The target is a response regulator receiver protein from Pseudanabaena, possibly a single domain of it.

Target sequence: MQRRKESLENLENNLLENGSEQDLLINPLILLADDNPINIETFANYLTSRGYRVILAANGQEAIDLAIAQKPNLVLMDIQMPVLDGIAAIEIIRANPFLKHIPIVALTALAMQGDREKCMAVGANEYLAKPVQLSHLTATIQRLLSSSA

Starting nanobody (VHH), numbered sequentially along the chain: QVQLVESGGGLVQAGGSLKVSCAASGRTYNLGIMAWFRQAPGKEREFVSGINWGGGTKYADSVKGRFTISRDNTKNTVSLQMDSLKPEDTAVYYCAADLILPGWRESEDDYDYWGQGTQVTVSS

The two are predicted to dock like this:
Amino acid sequence: MQRRKESLENLENNLLENGSEQDLLINPLILLADDNPINIETFANYLTSRGYRVILAANGQEAIDLAIAQKPNLVLMDIQMPVLDGIAAIEIIRANPFLKHIPIVALTALAMQGDREKCMAVGANEYLAKPVQLSHLTATIQRLLSSSA
Amino acid sequence: QVQLVESGGGLVQAGGSLKVSCAASGRTYNLGIMAWFRQAPGKEREFVSGINWGGGTKYADSVKGRFTISRDNTKNTVSLQMDSLKPEDTAVYYCAADLILPGWRESEDDYDYWGQGTQVTVSS
């Protein structure tokens, strides 16, 4: 019993770092681009509790800069950001030969007609309407990270 | 790159209080985690307290209940309020930061950015 309990704790640590349940990527790096501090707190806290590493961008330009510098495994891109919006950021990422294969999930409010079509046309892999169900977000991320291999 | 500058150190009598602060500047993105480490003469640098962007905190056992970490994400600053100070709290206090969440990072090797340190001296 004592050895099993210690082995289980070691297995849980290995799953977070070297993860058998995340066999393709160990602690995937997610770039979260959103200018709303409440959204950032909600998504970042959830994703880190699920074993992801997270870097934070407050606008589209920061998202591009961090994608170049850190080469994340997936981008969560809020579309409606002030400085450089998410549509423009996706286009720039897709035009970069070193970044164009990174999975991108577009996050947006359903208030604008055609938002999904615009996101998909510029190269988003998935579109999720706000408010985002967190279990659906995790399932989408896991699916996209598995298929990008 | 991120530049960290500590301030607020000094001399204080045992039982007193002191607040140290750290400002991040340069090309500062939202820093995922910020922390304080300290190094007493002849000792290894040790973790004191950390705070992530979402407000989650962690404290070394030796300072729990006496020290309070806080951050202001709009100013990229972190502060450490130190109350009920003891002579064994005498050390150089270092601000540290990293871009990447997650987790509680108590190892100095987990932080890419470091300040120059500020001296805190607690006299009896």
């Amino acid at each position: 019993m004592q050895r099993r309990k210690e082995s289980l704790e070691n297995l849980e640590n290995n799953l977070l770092e070297n993860g058998s349940e995340q066999d393709l990527l160990i602690n995937p790096l997610i770039l979260l681009a959103d200018d709303n501090p409440i959204n950032i707190e909600t998504f970042a806290n959830y994703l880190t509790s699920r074993g992801y590493r997270v870097i934070l961008a407050a606008n589209g330009q920061e998202a591009i800069d961090l994608a170049i510098a850190q080469k994340p495994n997936l981008v969560l891109m809020d579309i409606q950001m002030p400085v450089l919006d998410g549509i423009a950021a996706i286009e720039i990422i897709r035009a970069n030969p070193f970044l164009k294969h990174i999975p991108i999930v577009a996050l947006t409010a359903l208030a604008m007609q055609g938002d999904r079509e615009k996101c998909m046309a510029v190269g988003a892999n998935e579109y999720l309407a706000k408010p985002v169900q967190l279990s659906h977000l995790t399932a989408t991320i896991q699916r996209l990270l598995s298929s990008s291999a | 790159q991120v530049q960290l500058v500590e301030s607020g150190g000094g001399l204080v009598q045992a039982g007193g209080s002191l607040k140290v602060s750290c400002a991040a500047s340069g090309r500062t993105y939202n820093l995922g985690i910020m922390a304080w480490f300290r190094q007493a003469p002849g000792k290894e640098r040790e973790f004191v307290s950390g705070i992530n962007w979402g407000g989650g905190t962690k404290y070394a056992d030796s300072v729990k209940g006496r020290f309070t970490i806080s951050r202001d994400n709009t100013k990229n600053t972190v502060s450490l309020q130190m109350d009920s100070l003891k002579p064994e709290d005498t050390a150089v206090y270092y601000c540290a930061a990293d871009l990447i969440l997650p987790g509680w990072r108590e190892s100095e090797d987990d932080y890419d950015y470091w300040g120059q340190g500020t001296q805190v001296t607690v006299s009896s």

Every structure here is modelled, and every gain, loss or lack of effect is a computational estimate rather than a measurement.

The first mutant carries N30S in CDR1, and predicted binding is improved. The starting nanobody cannot be placed reliably on the target, whereas this one settles with Ser30 against Leu56, on a target strand. The smaller side chain may fit more easily there, though there is no earlier pose to compare. This mutant becomes the template.

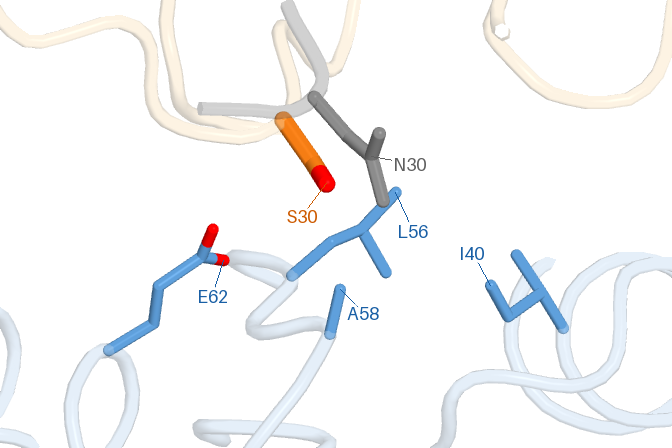
N30S near target Ile40, Leu56, Ala58 and Glu62, with the old side chain gray, the new one orange and target residues blue. Each close-up shows one of several predicted models, with close polar atoms joined by dashes; some don't hold up in repeat predictions, and the text doesn't count them.

P102L, in CDR3, is predicted to be strongly deleterious. Pro102 rests against Thr48 on a target helix, and with leucine the model finds no dependable binding mode. Proline restricts the backbone, so it may be holding the loop in shape. The template keeps it.

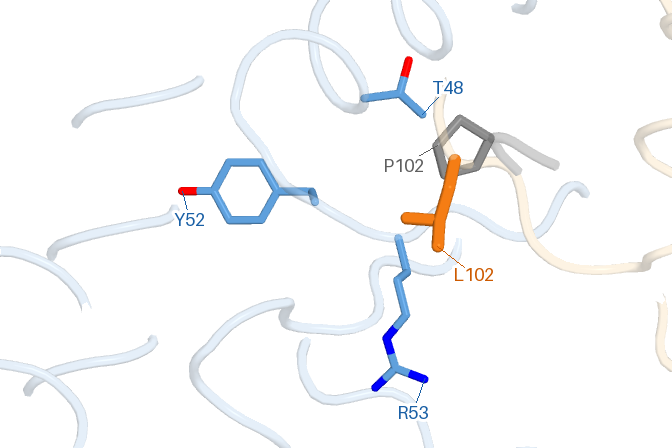
P102L with target Thr48, Tyr52 and Arg53.

With T28K + S30A + I100Q, computed binding goes down sharply. In the template, CDR1 Thr28 grazes target Glu62, Ser30 meets target Leu56, and CDR3 Ile100 lies against target Leu29, Arg53 and Ile55. The mutant has no well-defined position. Adding a charge, removing a hydroxyl or making a hydrophobic contact polar could each be responsible, and all three changes are dropped.

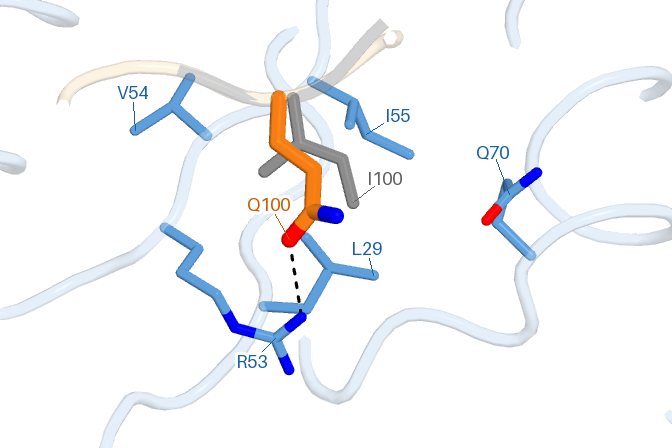
I100Q with target Leu29, Arg53, Val54, Ile55 and Gln70.

L101W, in CDR3, comes out ahead in the prediction. Leu101 contacts target Val54 and Leu56 and forms a backbone-to-backbone hydrogen bond with Val54. Tryptophan keeps these, reaches Ile40, Glu41, Ala44 and Asn45 on a target helix, and hydrogen-bonds to Asn45. Its broad ring, which carries an NH donor, seems well suited to spanning strand and helix.

The pose also shifts. Binder Ser30 gains hydrogen bonds to target Glu62, including one through the backbone, and binder Leu99 meets target Gln70. Binder Tyr29 leaves target Glu62, and binder Ile100 leaves target Leu29. The change is carried forward.

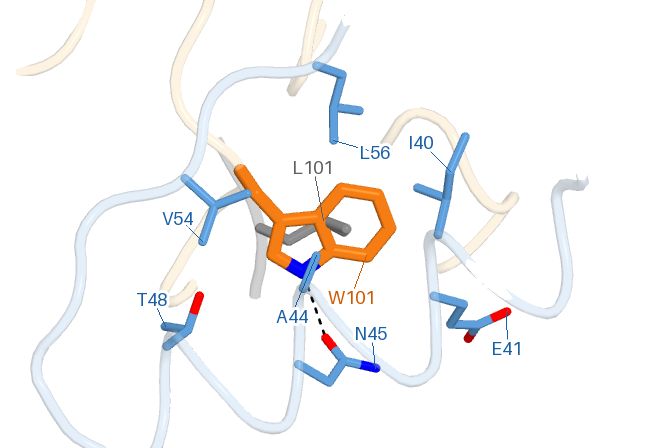
L101W with target Ile40, Glu41, Ala44, Asn45, Val54 and Leu56.

Predicted binding is reduced by I100T. Ile100 leans on Arg53 in the target strand, while the threonine contacts Ile55 instead. Exchanging those neighbours may be unfavorable in this setting, but the contacts give no firm explanation. The template is unchanged.

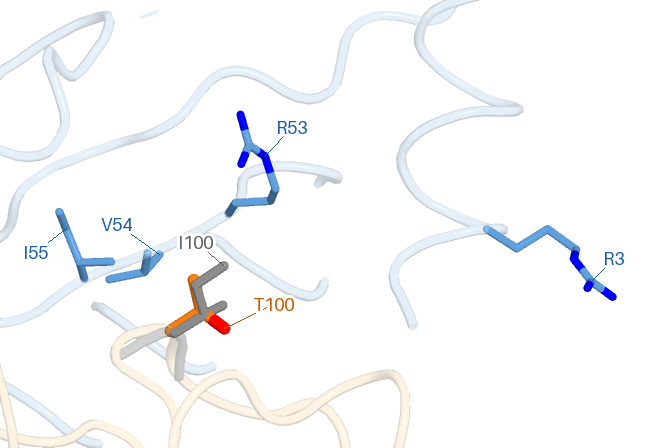
I100T with target Arg3, Arg53, Val54 and Ile55.

D98N, in CDR3, is predicted to destabilize the complex. Asp98 forms a salt bridge with Arg3 near the target's N terminus, and asparagine makes no lasting contact with the target. The two side chains are nearly the same shape, which points to the lost charge as the cause. Asp98 stays.

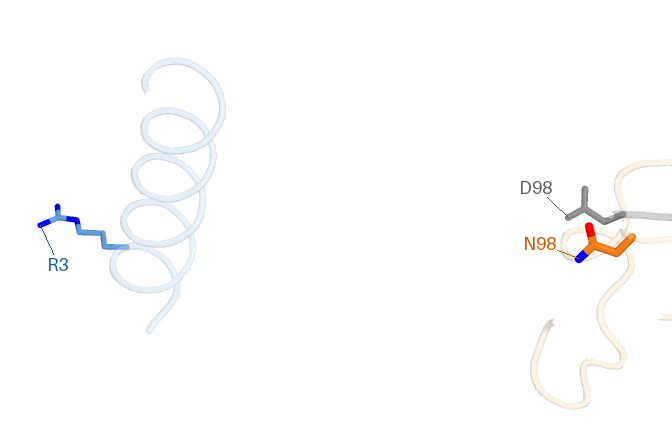
D98N with target Arg3.

The CDR1 change G32R falls far behind in the prediction. Gly32 only brushes target Leu56, and with arginine the nanobody no longer docks convincingly. A long, charged side chain probably cannot be accommodated beside this hydrophobic part of the strand. The change is discarded.

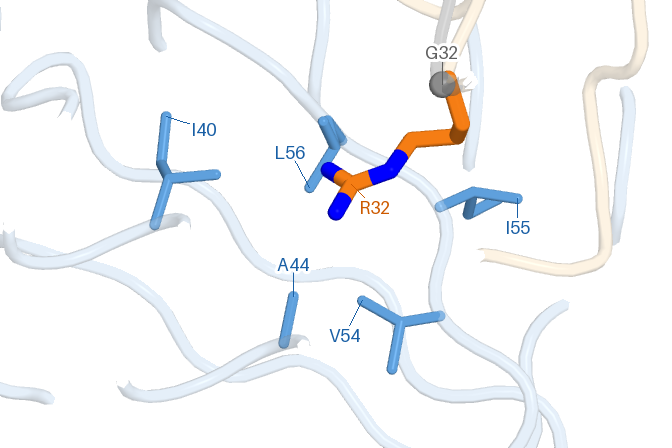
G32R laid onto the template's pose, with target Ile40, Ala44, Val54, Ile55 and Leu56.

The combination W53Y + G103L + D112Q is predicted to be beneficial. In CDR2, Tyr53 keeps the tryptophan's contacts with target Ile40 and Leu56 but gives up Pro37. In CDR3, Leu103 sits against target Thr48, which glycine hardly reached. Gln112 loses the contact and salt bridge that aspartate had with target Arg3.

Better coverage of Thr48 is a plausible source of the gain, but the changes arrive together and none can be credited alone. All three enter the template.

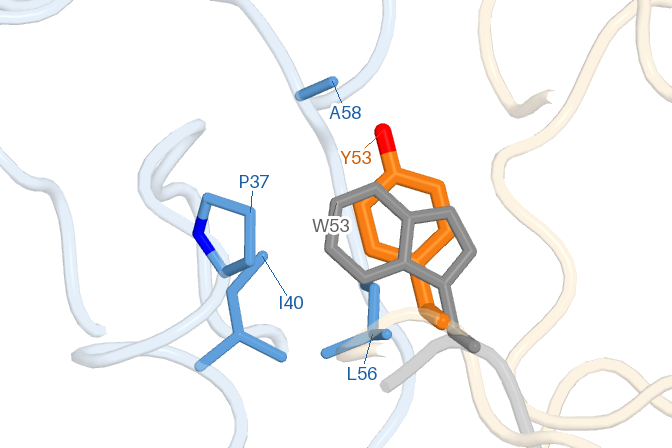
W53Y with target Pro37, Ile40, Leu56 and Ala58.

Computed binding goes down with L99N. Leu99, in CDR3, rests on Gln70 of a target helix, whereas asparagine only skims Val54, Ile55, Leu56 and Gln70. A shorter, polar side chain probably fills this largely nonpolar spot less well, and leucine is retained.

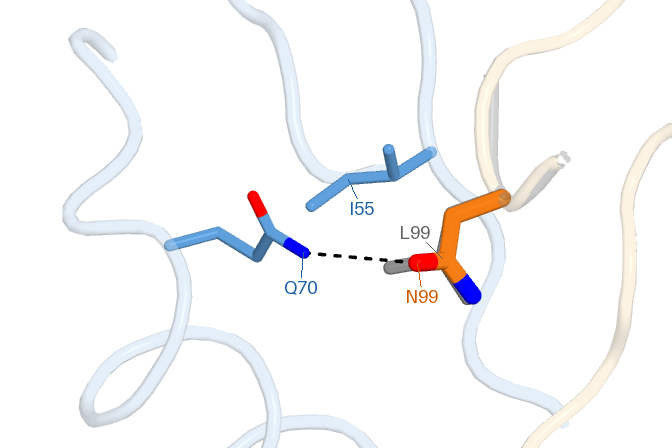
L99N with target Ile55 and Gln70, the old binder laid onto the new pose.

L99F is predicted to be strongly destabilizing. Leucine's contact with target Gln70 gives way to a complex with no reliable arrangement. Phenylalanine is also hydrophobic, so the likelier problem is the size and flat shape of its ring. Leu99 again stays.

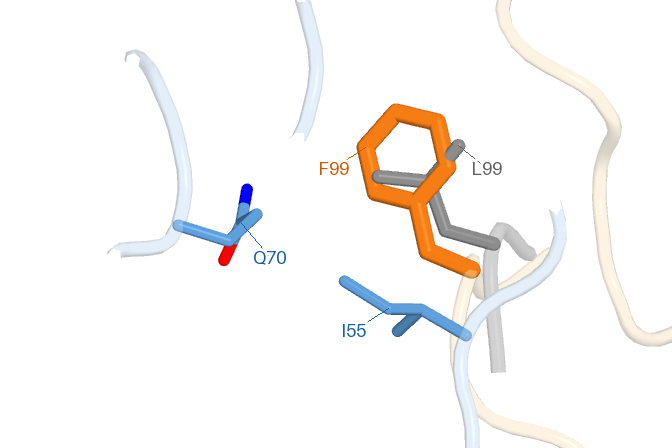
L99F with target Ile55 and Gln70.

For Y53L, predicted binding is greatly reduced. Tyr53 covers target Ile40 and Leu56, but leucine reaches only Leu56, and binder Ser30 loses its own contact with that residue. Leucine seems too short to bridge the helix and the strand. The template keeps tyrosine.

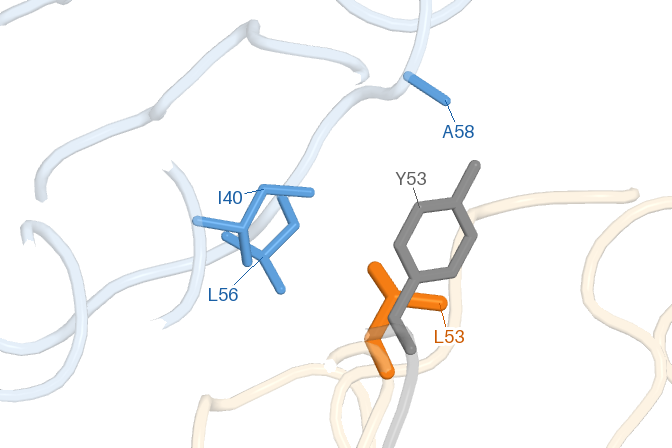
Y53L with target Ile40, Leu56 and Ala58.

T28L is predicted to be roughly neutral. Thr28 has no persistent contact with the target, and leucine adds only a glancing one with Glu62. The position appears to lie at the rim of the interface, where extra hydrophobic surface has little to cover. The change is not adopted.

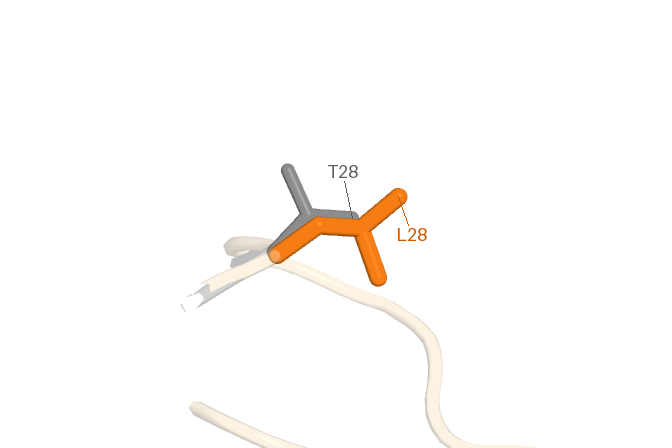
T28L, with no target residue close enough to be drawn.

L99Y comes out far behind in the prediction. Tyrosine loses leucine's contact with target Gln70 and makes only faint ones with Val54, Ile55 and Leu56. As with phenylalanine, an aromatic ring seems a poor fit for this space, and the template stands.

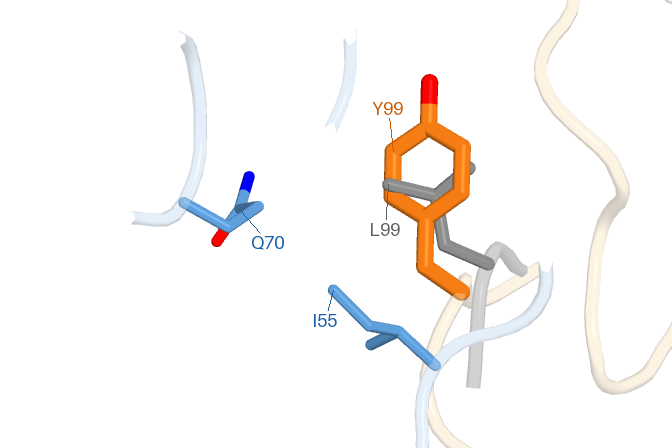
L99Y with target Ile55 and Gln70.

I100T is tried on the present template, and computed binding goes up. Both isoleucine and threonine lie against target Arg53, so the contacts do not explain the gain. The same change was unfavorable before W53Y + G103L + D112Q, when threonine met Ile55 instead. Its effect may depend on the surrounding residues or reflect variability in the prediction. Thr100 joins the template.

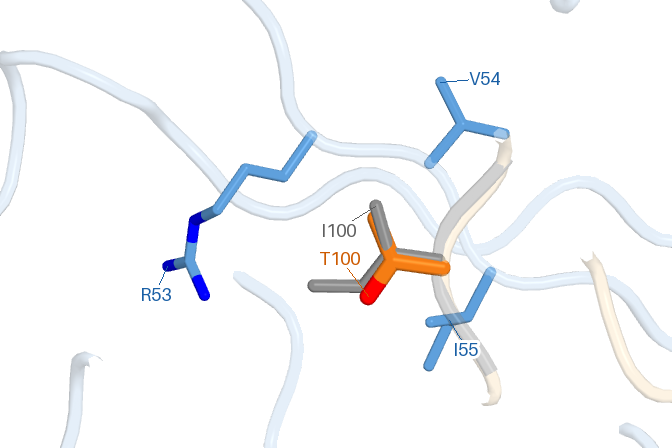
I100T with target Arg53, Val54 and Ile55.

Y29D, in CDR1, is predicted to destabilize the complex severely. Tyr29 lies on Leu66 of a target helix, and the aspartate mutant cannot be positioned with any certainty. The change removes a ring from a hydrophobic partner and puts a negative charge near target Glu62 and Asp65, either of which could hurt. Tyrosine is kept.

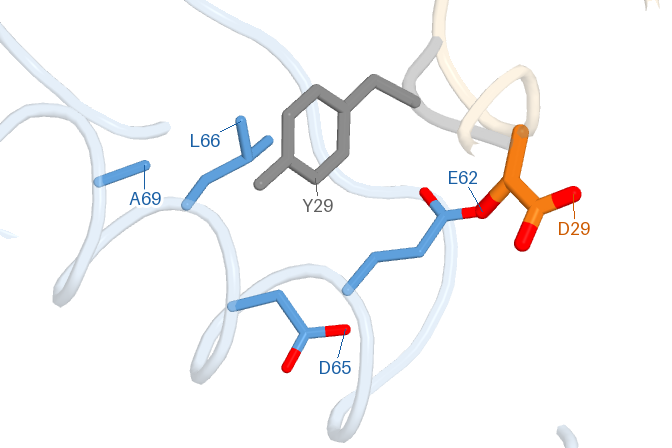
Y29D with target Glu62, Asp65, Leu66 and Ala69.

Predicted binding is sharply reduced by Y53F + L99Q + D109T. In the template, Tyr53 contacts target Ile40 and Leu56, Leu99 contacts target Ile55 and Gln70, and CDR3 Asp109 grazes target Gln2 and Arg3. The mutant yields no trustworthy pose. L99Q is a suspect given the other results at that position, but the loss of the tyrosine hydroxyl or the aspartate charge cannot be excluded. None is carried forward.

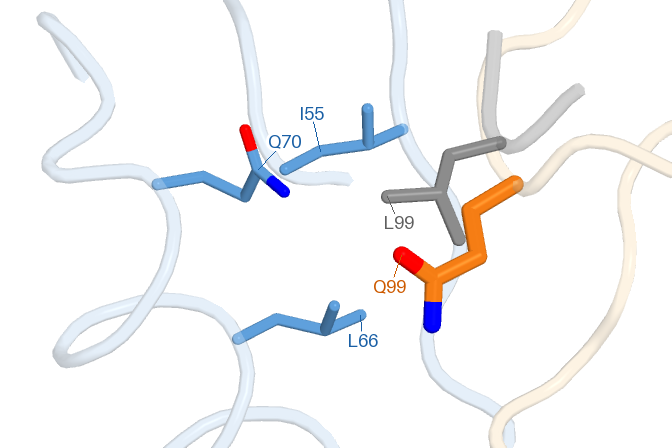
L99Q with target Ile55, Leu66 and Gln70.

L103Q is deleterious in the prediction. Glutamine still contacts target Thr48, as leucine does, and binder Tyr29 even gains a contact with target Asp65, so lost contacts do not account for the result. A nonpolar side chain may simply be a better partner for the threonine's methyl group. Leu103 remains.

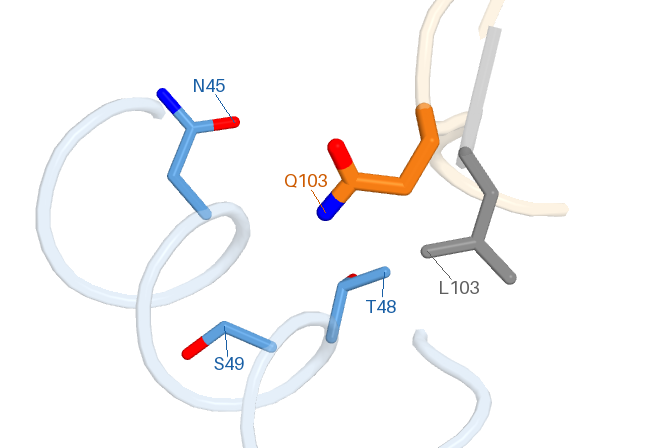
L103Q with target Asn45, Thr48 and Ser49.

G32A is predicted to stabilize the complex. Alanine turns glycine's marginal contact with target Leu56 into a firm one, although binder Leu99 loses its contact with target Gln70. Set beside the arginine result, this suggests a small nonpolar gap that a methyl group can fill. Alanine may also stiffen CDR1. The change is kept.

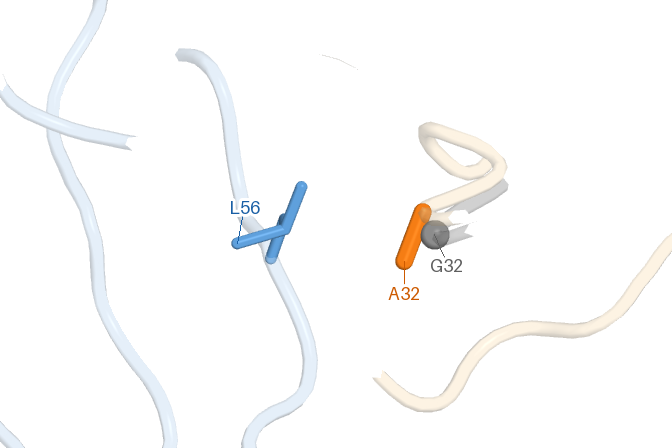
G32A with target Leu56.

This last template is the best design overall, carrying N30S + G32A + W53Y + I100T + L101W + G103L + D112Q. It comes out far ahead of the starting nanobody in the prediction, and its interface is modelled with confidence.

Final sequence: QVQLVESGGGLVQAGGSLKVSCAASGRTYSLAIMAWFRQAPGKEREFVSGINYGGGTKYADSVKGRFTISRDNTKNTVSLQMDSLKPEDTAVYYCAADLTWPLWRESEDDYQYWGQGTQVTVSS

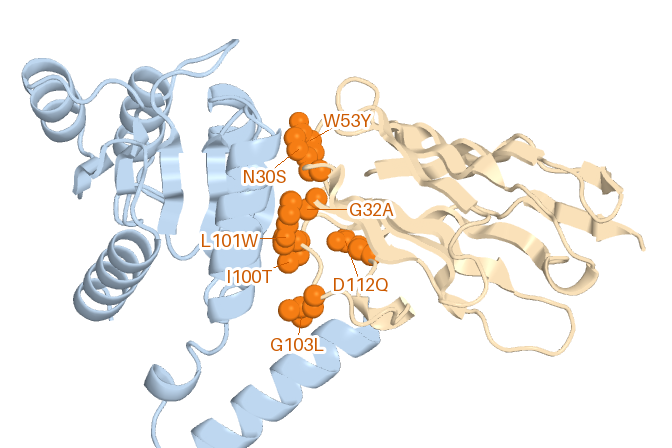
The whole final complex, with the target pale blue, the binder pale orange and the side chains that differ from the start as orange spheres.

The predictions favor a binder that covers the target strand from Arg53 to Leu56 and the helices beside it. Target Leu56 is the hub, met by binder Ser30, Ala32, Tyr53 and Trp101. Position 101 favors a large ring that spans from this strand to the helix bearing target Ile40, Ala44 and Asn45, with a hydrogen bond to Asn45 and a backbone one to Val54. Position 53 favors an aromatic side chain that also reaches target Ile40, and position 32 a small nonpolar one.

Around this core, the modelled interface uses a small hydrogen-bonding residue at 30 for target Glu62, tyrosine at 29 over target Asp65 and Leu66, and leucine at 103 on target Thr48. Binder Gly56 adds a backbone hydrogen bond to target Glu41, and binder Gln112 touches target Met1. Threonine at 100 suits target Arg53, though only in the later template. Binder Asp98, Leu99 and Pro102 are worth keeping even though they are not among the final model's main contacts, since every replacement tried lowers predicted binding.

The predictions disfavor a bulky charged residue at binder position 32, an acid at 29, leucine at 53, and glutamine in place of Leu103. They also disfavor aromatic rings or a short polar side chain at 99, and the loss of the charge at 98 or the proline at 102.